# Side-chain changes in a nanobody designed against Cas2

The site considered here on the CRISPR-associated endoribonuclease Cas2 posed a problem of mixed chemistry. Acidic and basic side chains lay close together, interspersed with aromatic and aliphatic groups across strands, helices and loops, so a binder residue that suited one neighbour could be at odds with the next.

Target sequence: MQTLVVYDIPSDKIRNRVAEACKDYGLDRIQWSAFLGELTHNRRGELALRLRRTLGREDGSIHIYPICDKDFGLRTEIGTLDPSRLARKGEGEGDTGEDPAAAGRA

Starting nanobody (VHH): EVQLVESGGGLVQAGGSLRLSCAASGFTISTFNTYWYRQAPGKEREWVAAILISGLTLYADSVKGRFTISRDNSKNTVYLQMNSLKPEDTAVYYCNVVRFPDDRHRLEYWGQGTQVTVSS

Co-folded model of the target and the binder:
């Protein structure tokens, strides 16, 4: 069953560990703090326990949504075409991977 | 240099098929989530399909069962196979790639689009 994990966690260290847990379970990052992928009931329960331990007593919240196939098929995605992000000659993806809006310190 | 180029559009009769390509150069497409969008004249852009880094494929309800997205890493290209085309599939089709190297960085590129026209 498709599983959406979203979180809001102030601590960089804990937030990164949450992201790594999601990746270890085969989820894809689809937003800065959102992961999506297919998990069995048991695997989703295992992930939930791992995320509970990872957050511990730190500030933040984690939401885990199982989505049935019918409702998952109703999803839509909305994106804006940004002319500054059209692929252009002379620009690579960059070895840095930094957000272009984050001051370009890559 | 970074390029993301759609191709394979054209004029086709209803019920026909087309295969769109989204070819990347200057970066490795399999390290990005890839999205297909389309925009018909006078309409808002709508999402069509996606293939995520893991290989998970996702489809809008309006194209499910007719369109298939796939990735060929050896050619650094994502494909959209479009079958059983209908006049309402007429649009400019755009390829978009997105990667989140971490929780503070987002890399995104758009292609310039390829026209698909389905005549009745």
């Amino acid at each position: 069953m498709q599983t959406l994990v979203v979180y809001d966690i102030p601590s960089d260290k804990i937030r990164n560990r949450v992201a790594e847990a999601c990746k270890d379970y085969g989820l894809d990052r689809i937003q800065w703090s959102a992961f999506l992928g297919e998990l069995t009931h048991n695997r989703r329960g295992e992930l939930a326990l791992r995320l509970r331990r990872t957050l511990g007593r730190e500030d933040g919240s984690i939401h885990i949504y199982p989505i049935c196939d019918k409702d998952f098929g109703l999803r839509t995605e909305i994106g804006t075409l940004d002319p500054s992000r059209l692929a252009r000659k002379g620009e690579g993806e960059g070895d840095t991977g930094e957000d272009p809006a984050a001051a370009g310190r890559a | 240099e970074v390029q993301l180029v759609e191709s394979g559009g054209g004029l086709v009769q209803a019920g026909g098929s087309l295969r769109l390509s989204c070819a990347a150069s200057g970066f490795t497409i399999s390290t990005f989530n890839t999205y297909w969008y389309r925009q018909a004249p006078g309409k808002e852009r709508e999402w069509v399909a996606a293939i995520l880094i893991s290989g998970l494929t996702l489809y809008a309800d309006s194209v499910k069962g007719r369109f298939t997205i796939s990735r060929d890493n050896s050619k650094n290209t994502v494909y959209l196979q479009m079958n059983s085309l209908k006049p309402e599939d007429t649009a400019v089709y755009y390829c978009n790639v997105v990667r989140f190297p971490d929780d503070r960085h987002r890399l995104e590129y758009w292609g310039q689009g390829t026209q698909v026209t389905v005549s009745s």

All structures and outcomes came from computational prediction, and none was measured at the bench. Residues are numbered sequentially along each chain rather than by an antibody scheme, and belong to the binder unless labelled as the target's.

## Round 1: F27L

F27L performed on a par with the starting design in silico and was not kept. Neither phenylalanine nor leucine at this CDR1 position made steady contact with the target, which probably explains the indifference.

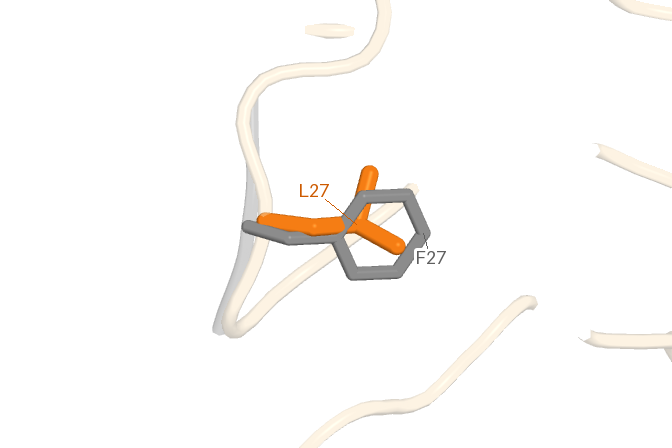
F27L, with the old binder laid onto the new pose, the old side chain gray and the new one orange; target residues, blue in other close-ups, are too distant to be drawn. Throughout, dashed lines are the polar contacts of just the one model drawn; the text goes by what most predictions agree on, which may be fewer bonds.

## Round 2: D102S/R106T

The D102S/R106T variant underperformed the starting design. In CDR3, D102 had only grazed target R29 and W32, and R106 target W32 and P100. The variant could not be placed reliably on the target, a loss that such marginal contacts did not explain.

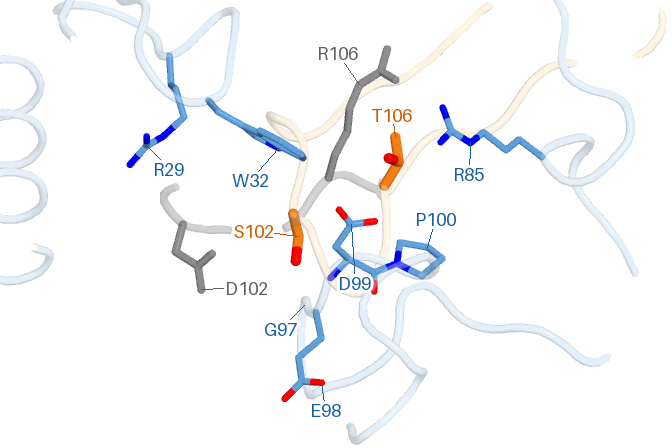
D102S/R106T laid onto the earlier pose, with target residues including R29, W32, R85 and P100.

## Round 3: D103E

D103E underperformed in silico. The CDR3 aspartate had rested against target R15, a helix residue, and formed a salt bridge with it, whereas glutamate yielded no dependable pose. Since the charge was conserved, the extra methylene presumably misplaced the carboxylate.

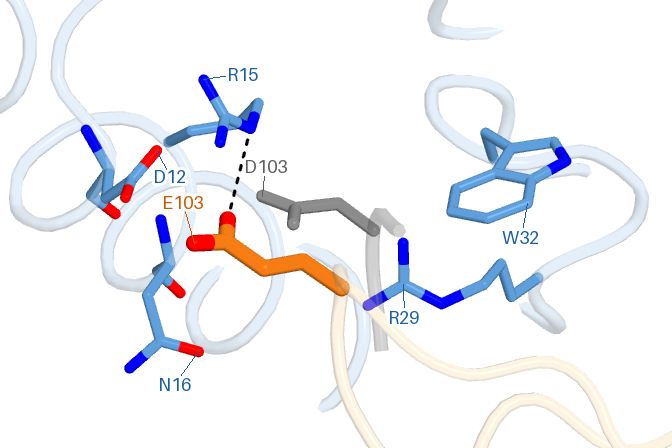
D103E with target D12, R15, N16, R29 and W32.

## Round 4: I53E/L107W

Together, I53E/L107W outperformed the starting design and became the running best. In CDR3, L107 had lain against target E93, while the broader tryptophan met target D99 and P100, proline being a common partner for aromatic rings. In CDR2, I53 had skimmed target D28, and E53 brought a like charge near it. The tryptophan contacts looked more favourable, but this round did not separate the two changes.

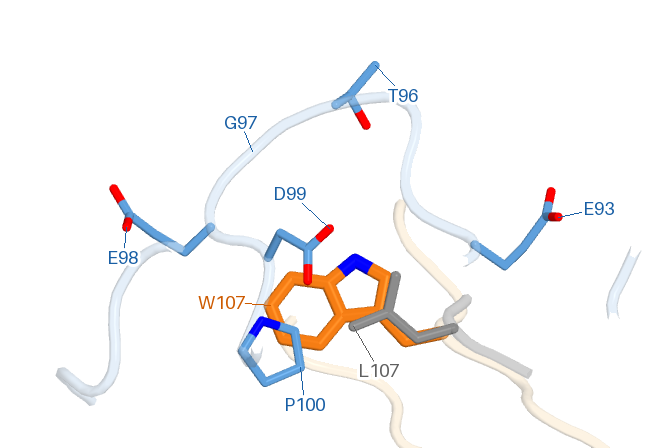
L107W with target E93 and T96 to P100.

## Round 5: S54L/R104D

S54L/R104D underperformed the running best by a wide margin. S54 in CDR2 had hydrogen-bonded to target D28 through both backbone and side chain, and R104 in CDR3 had formed a salt bridge with target D12, despite lying near target R15. Removing the hydroxyl or reversing the charge could each account for the lack of a credible pose.

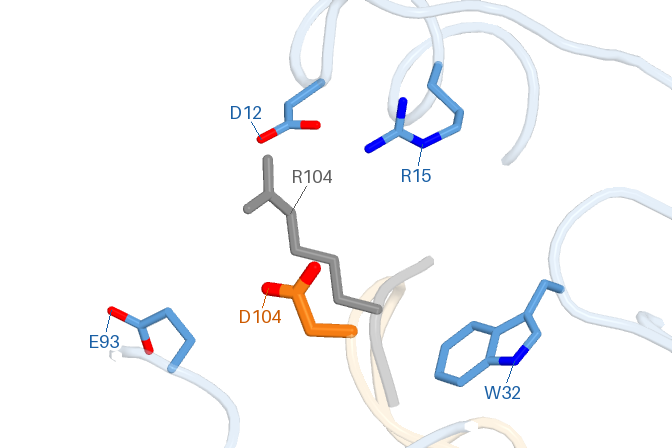
R104D with target D12, R15, W32 and E93.

## Round 6: R106N/E108T

With R106N/E108T, the design greatly underperformed. Both CDR3 residues had been near target R85, R106 as a like charge and E108 as a salt-bridge partner. The variant had no well-defined placement, suggesting that any relief of repulsion was outweighed by losing the bridge or some other role of the arginine.

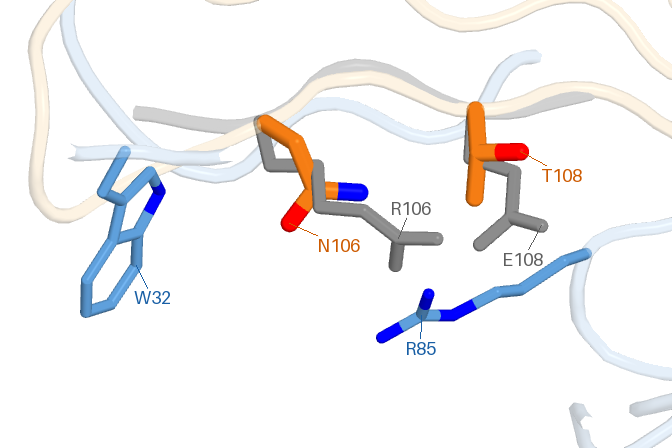
R106N/E108T laid onto the earlier pose, with target W32 and R85.

## Round 7: Y35L

Y35L left computed performance essentially unchanged and was not adopted. The CDR1 tyrosine had brushed target I30, R75 and E77, and leucine retained only faint contact with target E77. The aromatic ring apparently contributed little here.

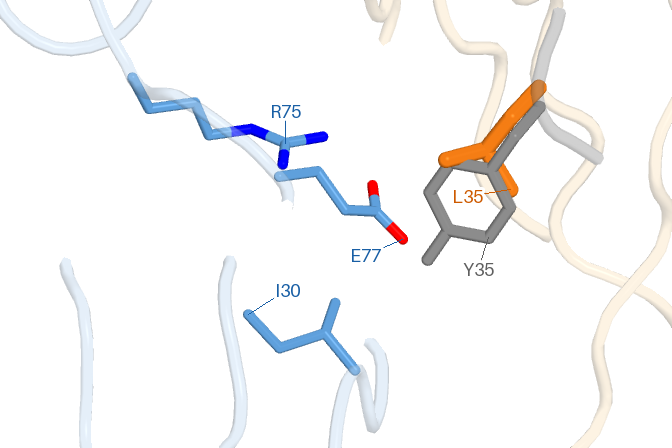
Y35L with target I30, R75 and E77.

## Round 8: R99L/R106L

R99L/R106L severely underperformed in silico. Of these CDR3 arginines, R99 had no persistent target contact and R106 had only been near the like-charged target R85. Those contacts did not explain why the variant lacked a reliable pose; an altered loop conformation was one possibility.

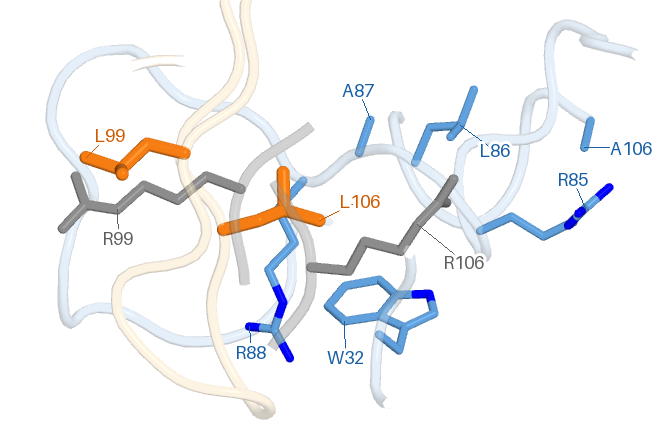
R99L/R106L with target W32, R85 to R88 and A106.

## Round 9: F27Q/E108D

F27Q/E108D roughly matched the running best, which was retained. Position 27 again stayed clear of the target. The shorter D108 gave up the salt bridge to target R85 and merely grazed target L86, while W47 lost its packing against target E77, and W107 against target P100. The bridge therefore seemed dispensable.

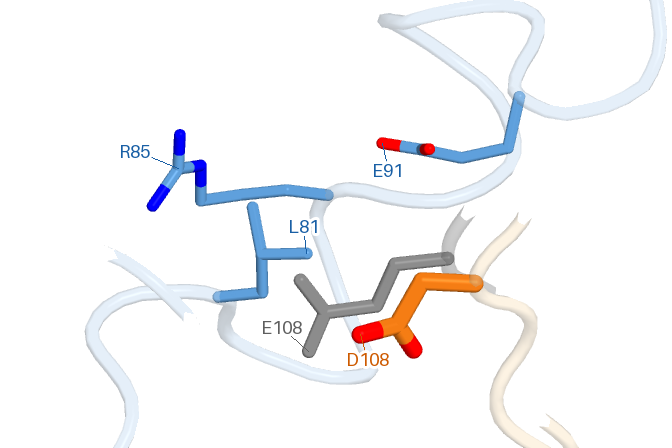
E108D with target L81, R85 and E91.

## Round 10: F32L/R106V

The F32L/R106V pair underperformed heavily. F32 in CDR1 had made no lasting contact and R106 had sat near target R85, which left the absence of a trustworthy pose unexplained. Every replacement of R106 so far had coincided with such a loss, implicating the arginine, although each had come with a second change.

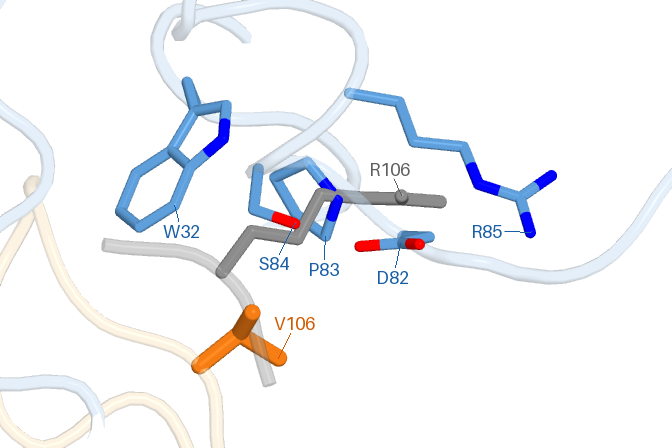
R106V with target W32 and D82 to R85.

## Round 11: F100Y/E108V

F100Y/E108V strongly outperformed the running best and replaced it. In CDR3, Y100 preserved the phenylalanine's packing along target R29, I30, Q31 and W32 and added a backbone hydrogen bond to target R29. V108 traded the salt bridge with target R85 for packing against target L81, D82 and P83, with backbone hydrogen bonding to target S84. A small nonpolar side chain may have let this target loop approach more closely, though neither change was tested alone.

The pose also shifted. Y37 exchanged its hydrogen bond to target E77 for packing against target T80, L58 met target R75, and K64 came near that same positive charge. D61 lost its backbone bond to target G73, and W110 its packing against target L81.

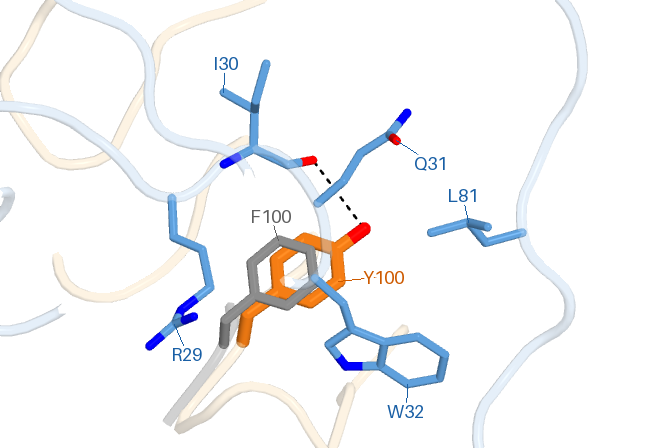
F100Y with target R29 to W32 and L81.

## Round 12: Y100N

On its own, Y100N underperformed the new running best by a large margin. Tyrosine had covered target R29 to W32, and with asparagine no convincing complex was predicted. The small polar amide probably could not supply the broad surface that both aromatic residues had offered.

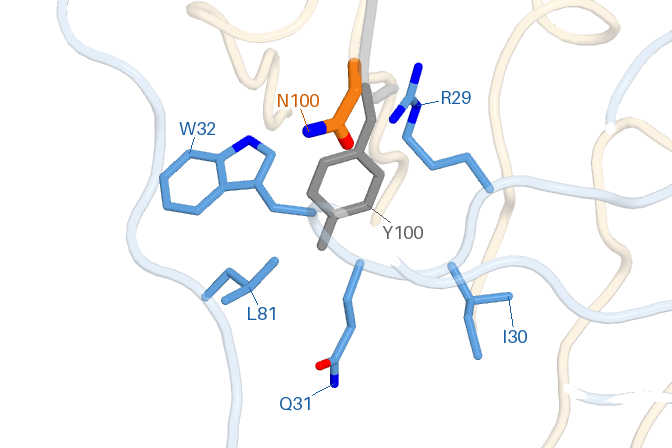
Y100N laid onto the earlier pose, with target R29 to W32 and L81.

## Round 13: R106F

R106F underperformed in silico. Arginine had by now been lying against target W32 and L81, with a backbone hydrogen bond to target S84. Phenylalanine kept that packing and reached target G94, but the hydrogen bond disappeared as the pose moved. V98 also parted from target L81, and V108 from target D82. Bulk alone seemed insufficient to hold the loops in register.

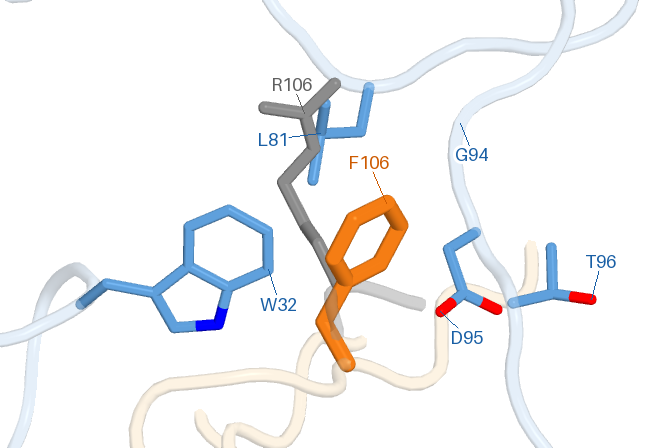
R106F with target W32, L81 and G94 to T96.

## Round 14: H105N

The H105N variant underperformed the running best. Asparagine preserved this CDR3 position's backbone hydrogen bond to target W32 and added packing and a hydrogen bond with target T96. However, D103 lost both its packing and its hydrogen bond with target Y7, which may have cost more than the new contacts returned.

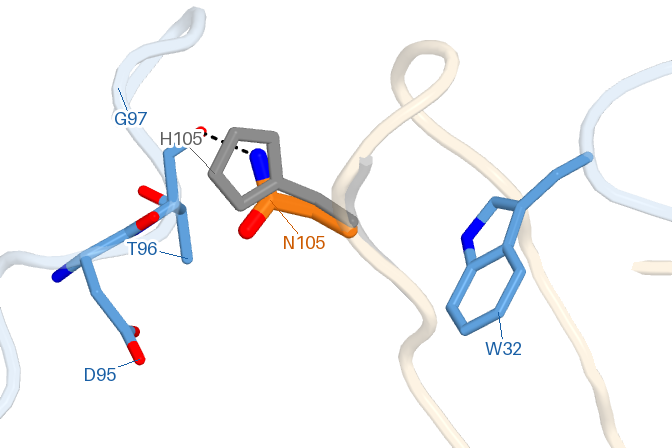
H105N with target W32 and D95 to G97.

## Round 15: W107I/V108D

W107I/V108D underperformed sharply. W107 had spanned target G97 to D99, whereas isoleucine met target D95. D108 abandoned the valine's contacts with target L81 to S84 and lay against target R105 instead. The pose moved, restoring some earlier framework contacts but separating V98 from target L81. A carboxylate plausibly fitted poorly beside target L81 and D82, although losing the indole may also have mattered.

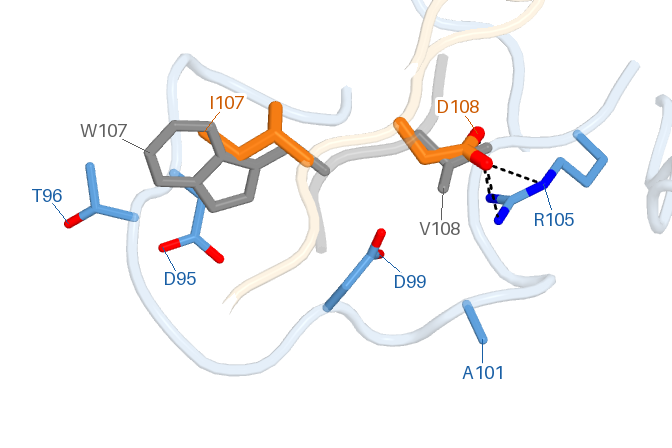
W107I/V108D, with the old binder laid onto the new pose, and target D95, T96, D99, A101 and R105.

## Round 16: Y35K

Y35K outperformed the running best in silico and was carried forward. Where tyrosine had scarcely reached target E77, lysine lay against it and formed a salt bridge, and Y37 regained its hydrogen bond to the same glutamate. D103 lost packing with target S33, and W107 with target G97, while K64 was no longer near target R75. Since leucine had been neutral here in an earlier background, the gain probably came from the positive charge.

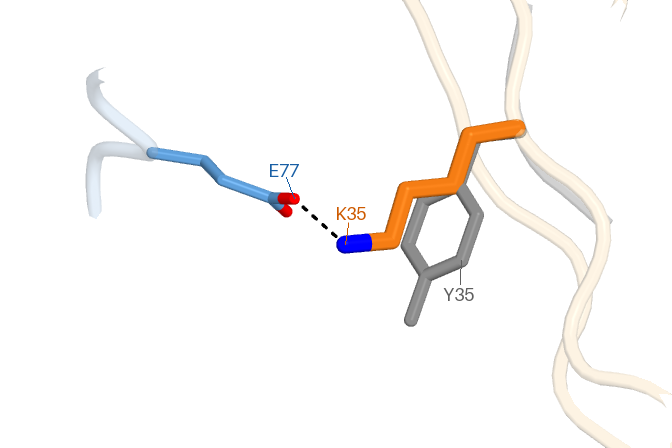
Y35K with target E77.

## Round 17: K35Y/E53I

The double reversion K35Y/E53I greatly underperformed the running best. Y35 lost the salt bridge to target E77, I53 lost the backbone hydrogen bond that E53 had been making to target D28, and R106 lost its backbone bond to target S84. The drop appeared larger than the gain from Y35K, suggesting that E53 was useful despite the neighbouring negative charge.

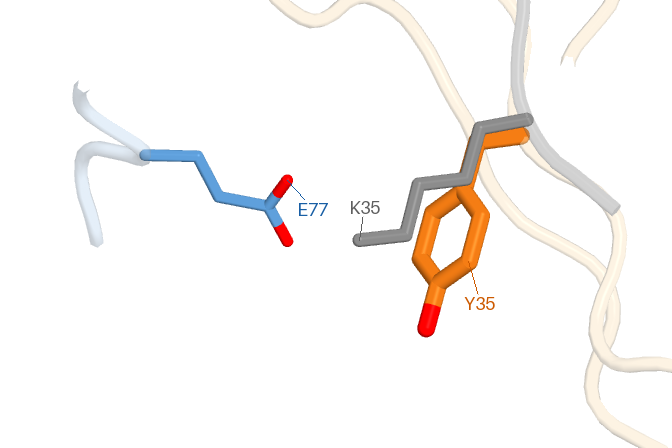
K35Y with target E77.

## The resulting design: Y35K/I53E/F100Y/L107W/E108V

The round 16 design was the best overall. It far outperformed the starting nanobody in silico, and its interface was predicted with confidence.

Final sequence: EVQLVESGGGLVQAGGSLRLSCAASGFTISTFNTKWYRQAPGKEREWVAAILESGLTLYADSVKGRFTISRDNSKNTVYLQMNSLKPEDTAVYYCNVVRYPDDRHRWVYWGQGTQVTVSS

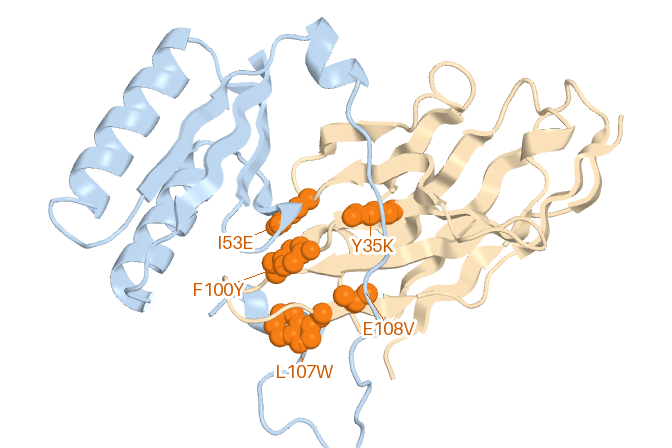
The final complex, with the target pale blue, the binder pale orange and the side chains changed by Y35K/I53E/F100Y/L107W/E108V as orange spheres.

## What the predictions favoured

CDR3 carried much of the modelled interface. The predictions favoured an aromatic residue at position 100 over target R29 to W32, and aspartate at 103, which in the final design engaged target Y7, R15 and R29. Histidine was preferred to asparagine at 105, and arginine to phenylalanine at 106, both beside target W32. Tryptophan at 107 near target P100 and valine at 108 along target L81 to S84 also featured, though each arrived with a partner change.

Polar pairings completed the site, with lysine favoured at position 35 opposite target E77. Less direct evidence supported keeping E53 and S54 at target D28, and R104 opposite target D12. Position 27, away from the interface, tolerated both leucine and glutamine.

The predictions argued against lengthening D103, putting a small polar residue at 100 or replacing R106. From paired changes only, they also cautioned against an acid at 104 or in place of V108. Charge alone was an unreliable guide to predicted binding, since the best design gave up a salt bridge at 108 and accepted a like charge at 53, gaining backbone hydrogen bonding at both.